# Side-chain swaps in a minibinder against a DUF718 domain

A lone arginine stands out at the site considered here, on a DUF718 domain-containing protein from Gammaproteobacteria. It is the only basic residue in a surface of acidic, polar and hydrophobic side chains, contributed mainly by helical segments and a neighboring loop. The binder is a helical minibinder of 64 residues.

Target sequence: MPHMNIVKFHVNPDNIDNFLDAFKNATLNQGQISAKLVQIAENKFCSIGLWESQSAMDEAMDDMISFLDTIRHMLITISEELGVTDPASGPVLIEHN

Starting binder sequence: SPPLTAREALRIFFKAMMNYPPGESYEELYEMAEEVKEEAEEAGDEELVRILENLIYYLEEKMQ

Computed backbone of the complex, before any changes:
């Protein structure tokens, strides 16, 4: 069953160009069907990954953490209670084509 | 209430990693990863054990 993960980022304005370059240069993980980065506010972005399965996404965890570590210094904390973002994921229940 | 499954614990670990302060030592994350690996071993989840072994190796490299 296809699975999606959604991560919101709050980016330091000084690092937006470098942040976008990191995503532009990234490649899909094994088992990742597609990835999109959307801008939802001036310095807030949302990455959206589509995976073949939940297991495929879990298998890529070390690669996702490694990528995050290359961009972590570009991010700012929204609040101590929320941190940077709260990632979400789930199975794709409904698809319209 | 029942204890968390190893896969649920992986999700909690990932959220902690996403929000870990920049420039902090990875020791706390390393300890969490070891705990999740123990749960995966007890559950017989060999795939998750391999995932955690890779994560632990990564964290060990960062802490050196």
């Amino acid at each position: 069953m296809p699975h999606m993960n959604i991560v919101k980022f709050h980016v330091n304005p000084d690092n937006i160009d470098n942040f976008l370059d990191a995503f532009k240069n990234a490649t899909l993980n094994q088992g990742q069907i597609s990835a999109k980065l959307v801008q939802i506010a001036e310095n807030k972005f949302c990455s959206i990954g589509l995976w073949e399965s939940q297991s495929a996404m879990d298998e890529a965890m070390d690669d996702m953490i490694s990528f995050l570590d290359t961009i972590r210094h570009m991010l700012i904390t929204i609040s101590e209670e929320l941190g940077v973002t709260d990632p979400a994921s789930g199975p794709v229940l409904i698809e319209h084509n | 209430s029942p204890p968390l499954t190893a896969r649920e614990a992986l999700r909690i670990f990932f959220k902690a990693m996403m929000n870990y302060p920049p420039g902090e030592s990875y020791e706390e994350l390393y300890e969490m990863a070891e705990e999740v690996k123990e749960e995966a071993e007890e559950a017989g989840d060999e795939e998750l054990v391999r995932i955690l072994e890779n994560l632990i190796y990564y964290l060990e490299e960062k802490m050196q």

All structures and outcomes below are computed predictions, assessed where the two proteins meet, and none is measured. Each step swaps binder residues in the parent sequence, the best design up to that point. The starting design has no reliably predicted binding mode.

## Step 1: arginine 7 to histidine, arginine 11 to threonine, methionine 17 to glutamine

Applied to the parent sequence, these swaps are predicted to disfavor binding. They remove two positive charges and a hydrophobic side chain from helix 1. Neither design docks reliably, so no particular contact explains the decline.

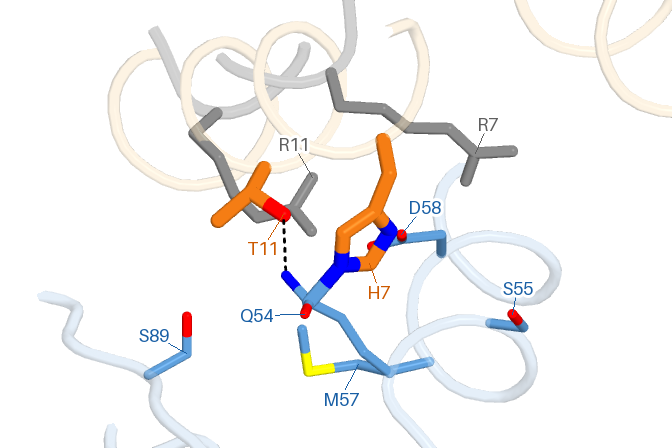
Arginine 7 to histidine and arginine 11 to threonine near target Gln54 and Asp58, with old side chains gray, new ones orange and target residues blue. In every panel, a dashed line is a polar contact in that particular model; a bond that most other predictions lack is treated as absent in the text.

## Step 2: lysine 15 to glutamate, methionine 18 to tryptophan, asparagine 54 to glutamine

This variant shows poorer predicted binding. Helix 1 receives a charge reversal and a bulky ring, and helix 3 a longer neutral amide. Docking remains uncertain, leaving the cause open.

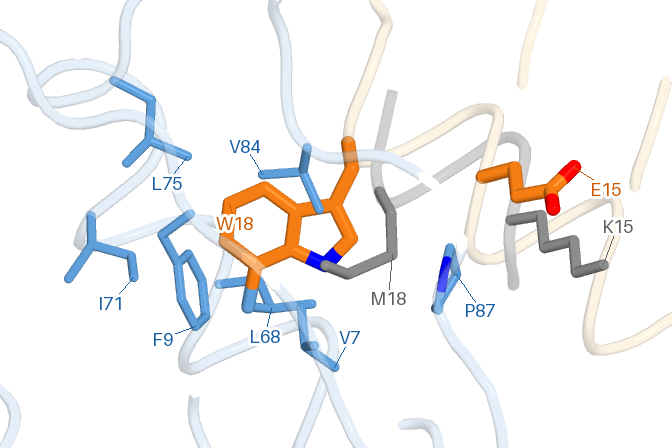
Methionine 18 to tryptophan and lysine 15 to glutamate, with target Leu68, Val84 and Pro87.

## Step 3: leucine 10 to tyrosine

The tyrosine variant looks like neither a better nor a worse binder than the parent sequence in the prediction. An aromatic ring at this helix 1 position does not settle the binding mode, and Leu10 stays.

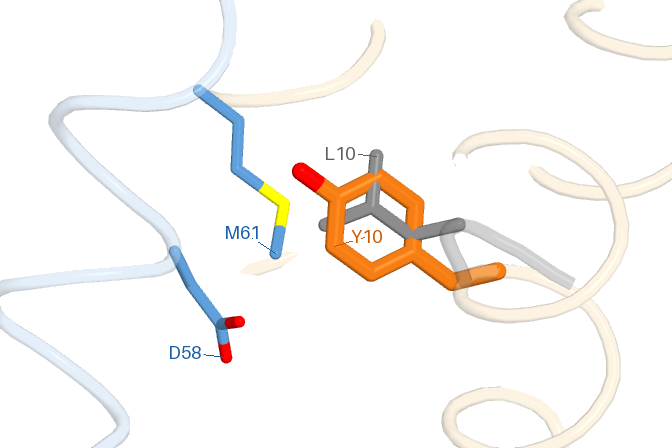
Leucine 10 to tyrosine, with target Asp58 and Met61.

## Step 4: arginine 7 to tyrosine, methionine 17 to valine, lysine 62 to glutamate

Predicted binding after these swaps is worse than that of the parent sequence. Helices 1 and 3 each lose a basic residue, which may suit an acidic site poorly, but there are no dependable contacts to test that inference.

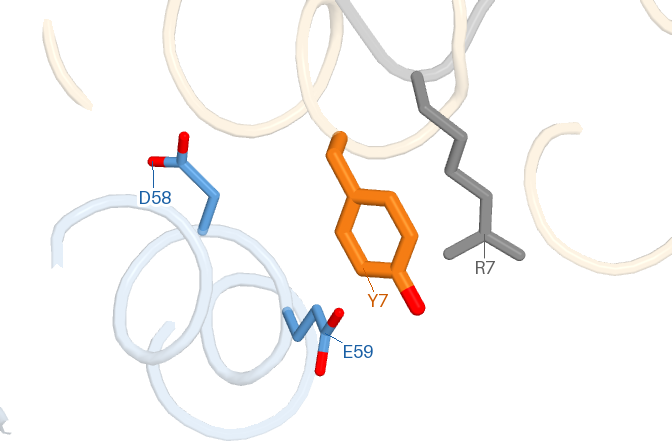
Arginine 7 to tyrosine near target Asp58 and Glu59, with the old binder superposed on the new pose.

## Step 5: leucine 10 to isoleucine, phenylalanine 13 to tyrosine, arginine 50 to lysine

Together, these swaps are expected to disfavor binding. All three, in helices 1 and 3, are chemically conservative, and the complex is again too uncertain to explain the result. The starting design remains the parent.

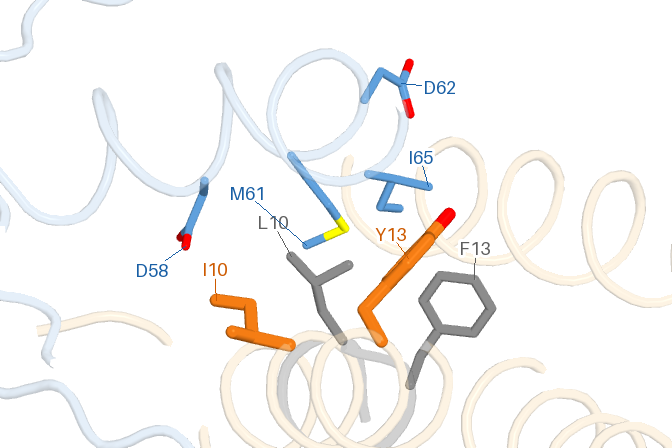
Leucine 10 to isoleucine and phenylalanine 13 to tyrosine, with target Asp58, Met61, Asp62 and Ile65.

## Step 6: asparagine 54 to lysine

The lysine variant shows far better predicted binding, and a defined complex emerges. From helix 3, binder Lys54 forms salt bridges with target Glu59 and Asp62, lies against Asp62 and hydrogen-bonds to the Glu59 backbone. A long, positive side chain can pair with both acids as a short, neutral amide cannot, which plausibly anchors the binder. Lys54 is carried forward.

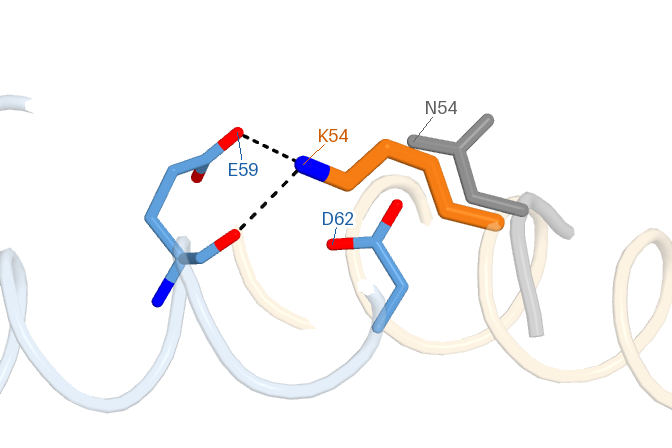
Asparagine 54 to lysine, with target Glu59 and Asp62.

## Step 7: arginine 7 to tyrosine, arginine 11 to phenylalanine, phenylalanine 14 to asparagine

This variant looks like a far worse binder in the prediction and loses its defined placement. In the parent, both helix 1 arginines form salt bridges with target Asp58, while binder Phe14 rests on target Met61, Met64 and Ile65. Charge pairing and hydrophobic packing are removed together, so their shares cannot be separated.

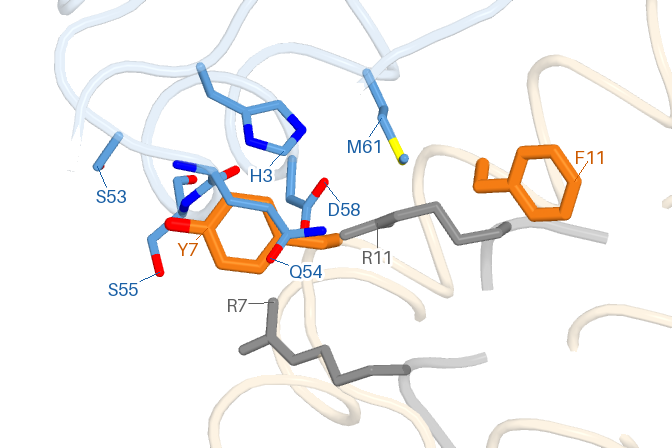
Arginine 7 to tyrosine and arginine 11 to phenylalanine near target Gln54 and Asp58, with the variant superposed on the earlier pose.

## Step 8: leucine 29 to alanine

Modelled binding after this swap is worse than that of the parent sequence. Neither side chain at this helix 2 position consistently touches the target. Elsewhere, binder Asn19 and Leu55 lose packing against target Thr85 and Met61, respectively, although two hydrogen bonds appear. Leu29 may support the interface indirectly by holding the binder's helices together.

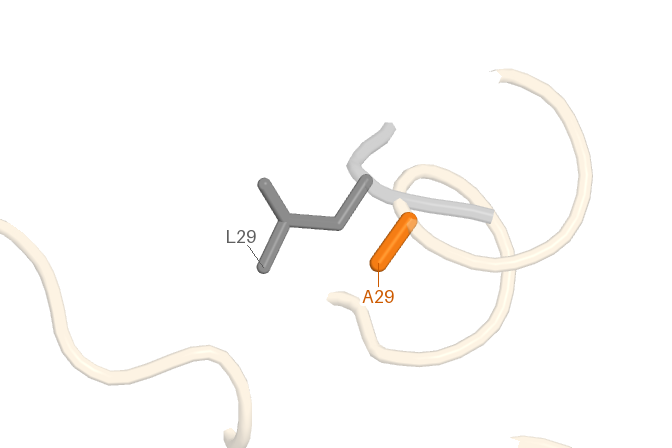
Leucine 29 to alanine, with no target residue near enough to draw.

## Step 9: tyrosine 20 to asparagine, lysine 54 to asparagine, glutamate 60 to lysine

Applied to the parent sequence, these swaps strongly disfavor predicted binding, and docking becomes unreliable. In the parent, the loop residue Tyr20 only grazes target Arg72, and binder Glu60 makes no lasting contact. Given step 6, losing the Lys54 salt bridges is the likeliest cause, and a lysine elsewhere on helix 3 does not compensate.

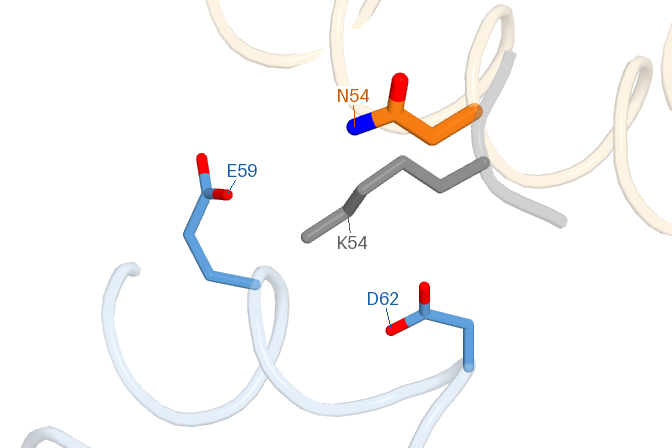
Lysine 54 to asparagine, with target Glu59 and Asp62.

## Step 10: methionine 17 to leucine, serine 25 to asparagine, glutamate 47 to serine

This variant shows far better computed binding and becomes the parent. Binder Leu17 keeps the methionine's packing against target Ile65 and its backbone hydrogen bond to Arg72, while position 25 in helix 2 stays out of contact. In helix 3, Glu47 sits near the like-charged target Glu59, which Ser47 merely brushes. Relief of that repulsion is a plausible benefit, though no swap is isolated. Binder Tyr58 loses a contact with target Ser66.

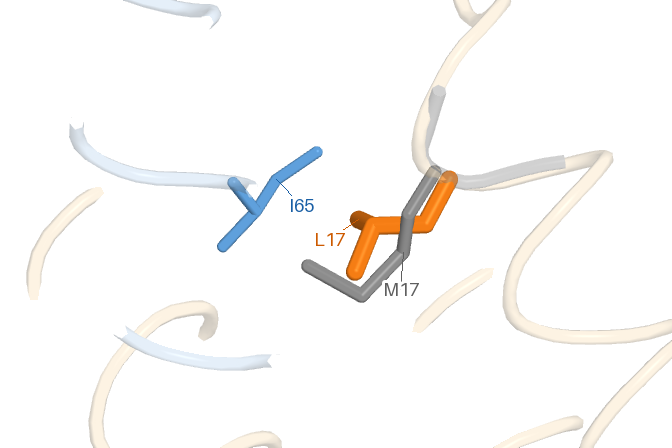
Methionine 17 to leucine, with target Ile65.

## Step 11: arginine 7 to histidine

The histidine variant looks like a far worse binder in the prediction. The salt bridge from binder Arg7 to target Asp58 gives way to glancing contact with Gln54 and Asp58. Binder Arg11 also loses its bridge to Asp58, and Lys15 and Asn19 lose some packing, despite new hydrogen bonds from Arg11 and Met18. Histidine, shorter and mostly uncharged, appears unable to hold this acid.

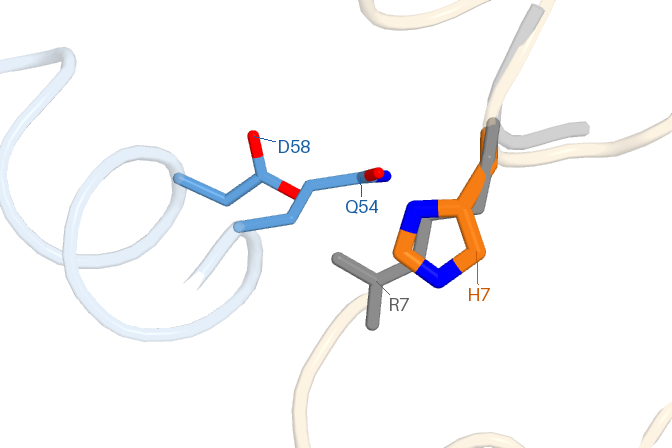
Arginine 7 to histidine, with target Gln54 and Asp58.

## Step 12: asparagine 19 to glycine, proline 22 to isoleucine, tyrosine 57 to alanine

Predicted binding after these swaps is worse than that of the parent sequence. Binder Asn19, at the end of helix 1, hydrogen-bonds to target Leu82, Val84 and Thr85, whereas Gly19 makes no persistent contact here. The binder shifts, and its Lys54 loses the bridge to target Glu59. Positions 22 and 57 do not engage the target in either design, but could influence the binder's shape.

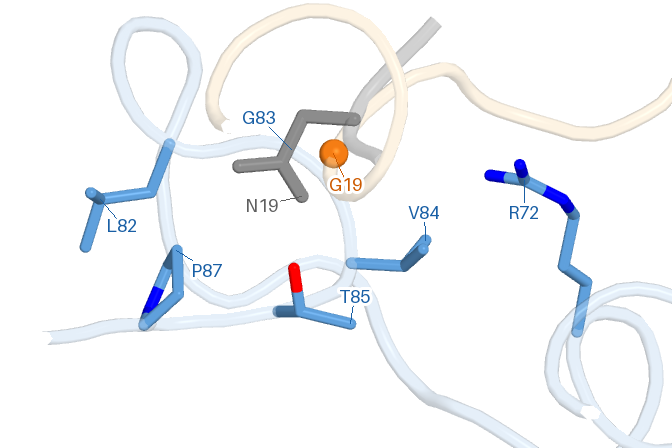
Asparagine 19 to glycine, with target Arg72, Leu82, Val84 and Thr85.

## Step 13: isoleucine 51 to valine

This swap is predicted to be roughly binding-neutral. Both branched side chains reach from helix 3 to lie against target Asp58 and Glu59. The salt bridges from binder Arg11 to Asp58 and from Lys54 to Glu59 disappear, suggesting that these two are dispensable. Ile51 is retained.

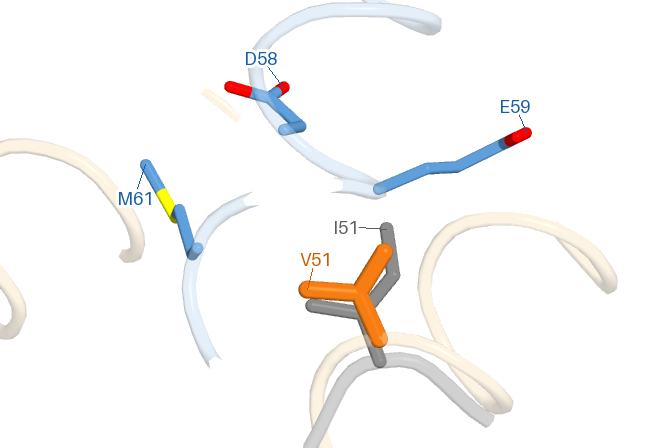
Isoleucine 51 to valine, with target Asp58, Glu59 and Met61.

## Step 14: leucine 17 to methionine, tyrosine 20 to asparagine, valine 36 to isoleucine

This variant shows far poorer predicted binding. Binder Met17 makes the same contacts as leucine, and position 36 in helix 2 makes none. Binder Tyr20 lies against target Arg72, a contact the smaller Asn20 lacks, and neighboring Met18 and Asn19 lose hydrogen bonds to target Arg72 and Val84. This points to position 20, although the other swaps may contribute.

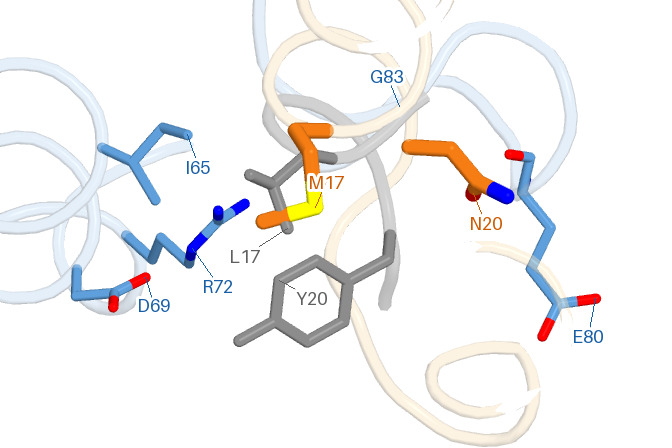
Leucine 17 to methionine and tyrosine 20 to asparagine, with target Ile65, Asp69 and Arg72.

## Step 15: lysine 62 to valine

The valine variant looks like a worse binder than the parent sequence in the model. Binder Lys62, late in helix 3, forms a salt bridge with target Asp69, which the short, uncharged valine scarcely reaches. The lost charge pair probably accounts for the decline.

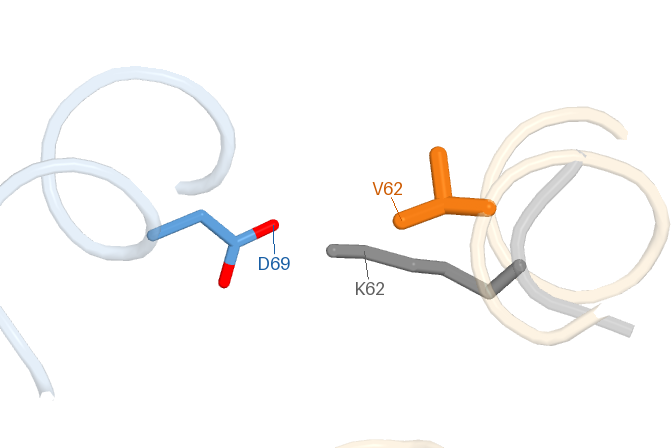
Lysine 62 to valine, with target Asp69.

## Step 16: arginine 11 to leucine, leucine 17 to tryptophan, lysine 62 to histidine

Computed binding after these swaps is far worse than that of the parent sequence, with no dependable docking. They remove salt-bridge partners of target Asp58 and Asp69, and put a large ring where leucine fits against target Ile65. Both lost charge and crowding could contribute.

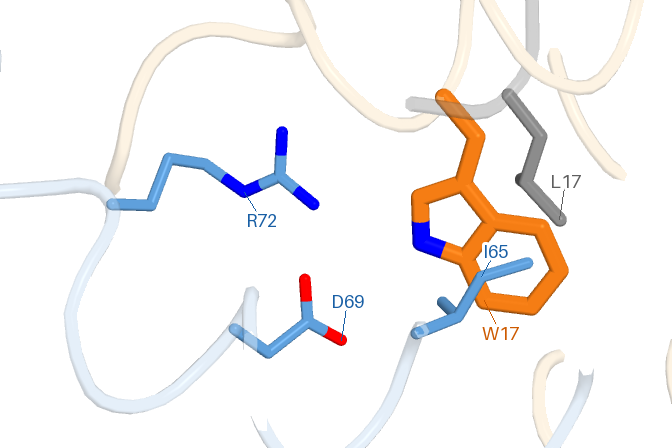
Leucine 17 to tryptophan, with target Ile65, Asp69 and Arg72.

## Step 17: leucine 10 to valine, isoleucine 51 to methionine, tyrosine 58 to asparagine

Applied together, these swaps strongly disfavor predicted binding and leave the placement uncertain. In the parent, binder Leu10 covers target Asp58 and Met61, and Ile51 meets Asp58 and Glu59. Binder Tyr58 lies across target Ile65 and Asp69 and hydrogen-bonds to the latter. Smaller residues at positions 10 and 58 probably leave gaps, though no single swap can be blamed.

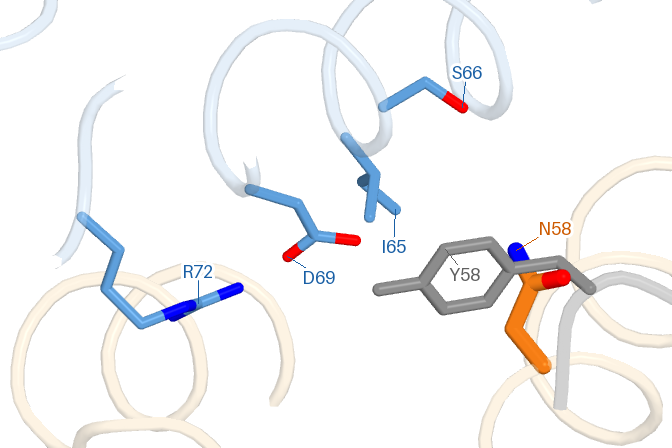
Tyrosine 58 to asparagine, with target Ile65, Ser66, Asp69 and Arg72.

## Step 18: asparagine 19 to glycine, proline 22 to isoleucine, glutamine 64 to alanine

This variant shows better predicted binding, and all three swaps are kept. Gly19 trades the asparagine's network for one backbone-to-backbone hydrogen bond with target Val84, and Ile22 grazes target Arg72. Binder Tyr20 now rests on target Leu82 and hydrogen-bonds to the backbones of Glu80 and Glu81, perhaps aided by glycine's flexibility. Binder Met18 loses contact with target Val7, and Lys54 its bridge to Glu59.

Step 12 shares two of these swaps, so the difference lies in keeping Tyr57, introducing Ala64, or both. Neither position contacts the target, so the reason is unclear.

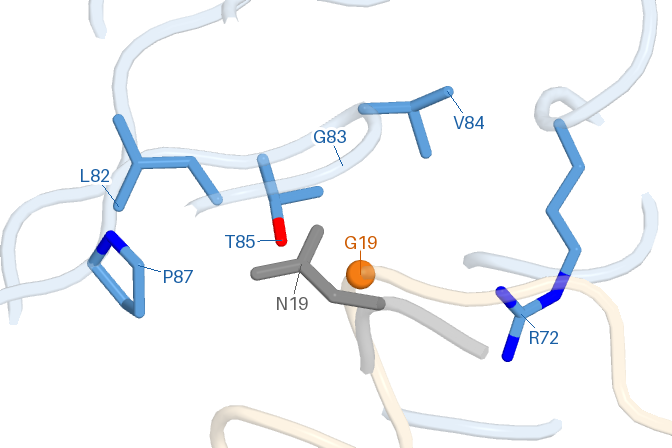
Asparagine 19 to glycine, with target Arg72, Leu82, Gly83, Val84 and Thr85.

## Step 19: tyrosine 20 to leucine, isoleucine 51 to valine, glutamate 61 to arginine

In the prediction, this variant looks like neither a better nor a worse binder, and the parent stays. Leu20 gives up the tyrosine's contacts with the target loop but makes a backbone hydrogen bond to Arg72. Val51 preserves the isoleucine's packing, and Arg61 does not engage the target. New contacts from binder Met18 and Pro21 to target Val7, Thr85 and Val84 may offset the loss.

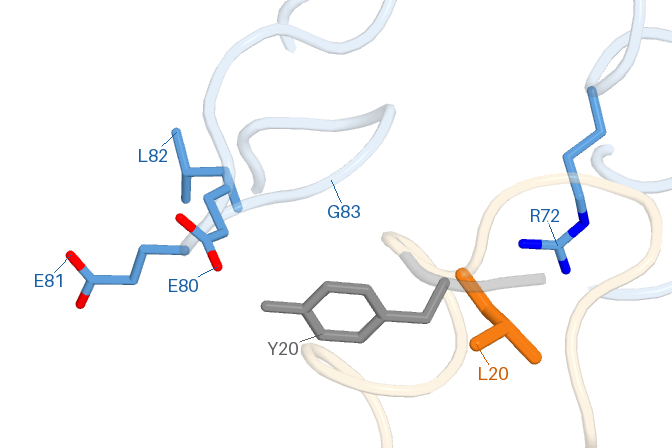
Tyrosine 20 to leucine, with target Arg72, Glu80, Glu81 and Leu82.

## The resulting design and what the target favors

The best design comes from step 18 and combines the swaps of steps 6, 10 and 18. Its interface is confidently modelled, and its predicted binding is far better than that of the start.

Final binder sequence: SPPLTAREALRIFFKALMGYPIGENYEELYEMAEEVKEEAEEAGDESLVRILEKLIYYLEEKMA

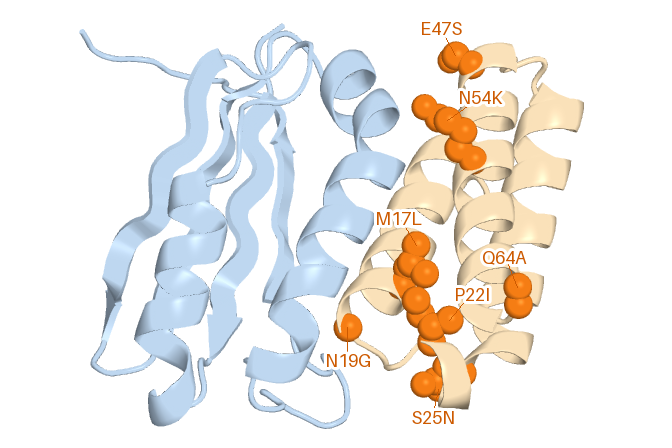
The final complex, with the target pale blue, the binder pale orange and side chains that differ from the start as orange spheres.

The predictions favor long, basic binder side chains facing the target's acids: Arg7 at Asp58, Lys54 at Asp62 and Lys62 at Asp69. Each is supported by a single swap, while binder Arg11 adds a less essential bridge to Asp58.

Between these charges, binder Leu10, Phe14, Leu17, Leu55 and Tyr58 cover the hydrophobic patch of target Met61, Met64 and Ile65, and Met18 reaches Leu68 and Pro87. This evidence rests mostly on contacts and combined swaps. Target Arg72 is met by the backbone of binder residues 17 and 18, and the target loop by Gly19 and Tyr20. Position 51 accepts isoleucine or valine, and position 20 tolerates leucine in the one combination tried.

The predictions argue against short or neutral replacements for the three key basic residues, and against trimming Leu29 despite its lack of target contact. More tentatively, they disfavor an acid at position 47 beside target Glu59, tryptophan at position 17, and asparagine in place of the rings at positions 14, 20 and 58.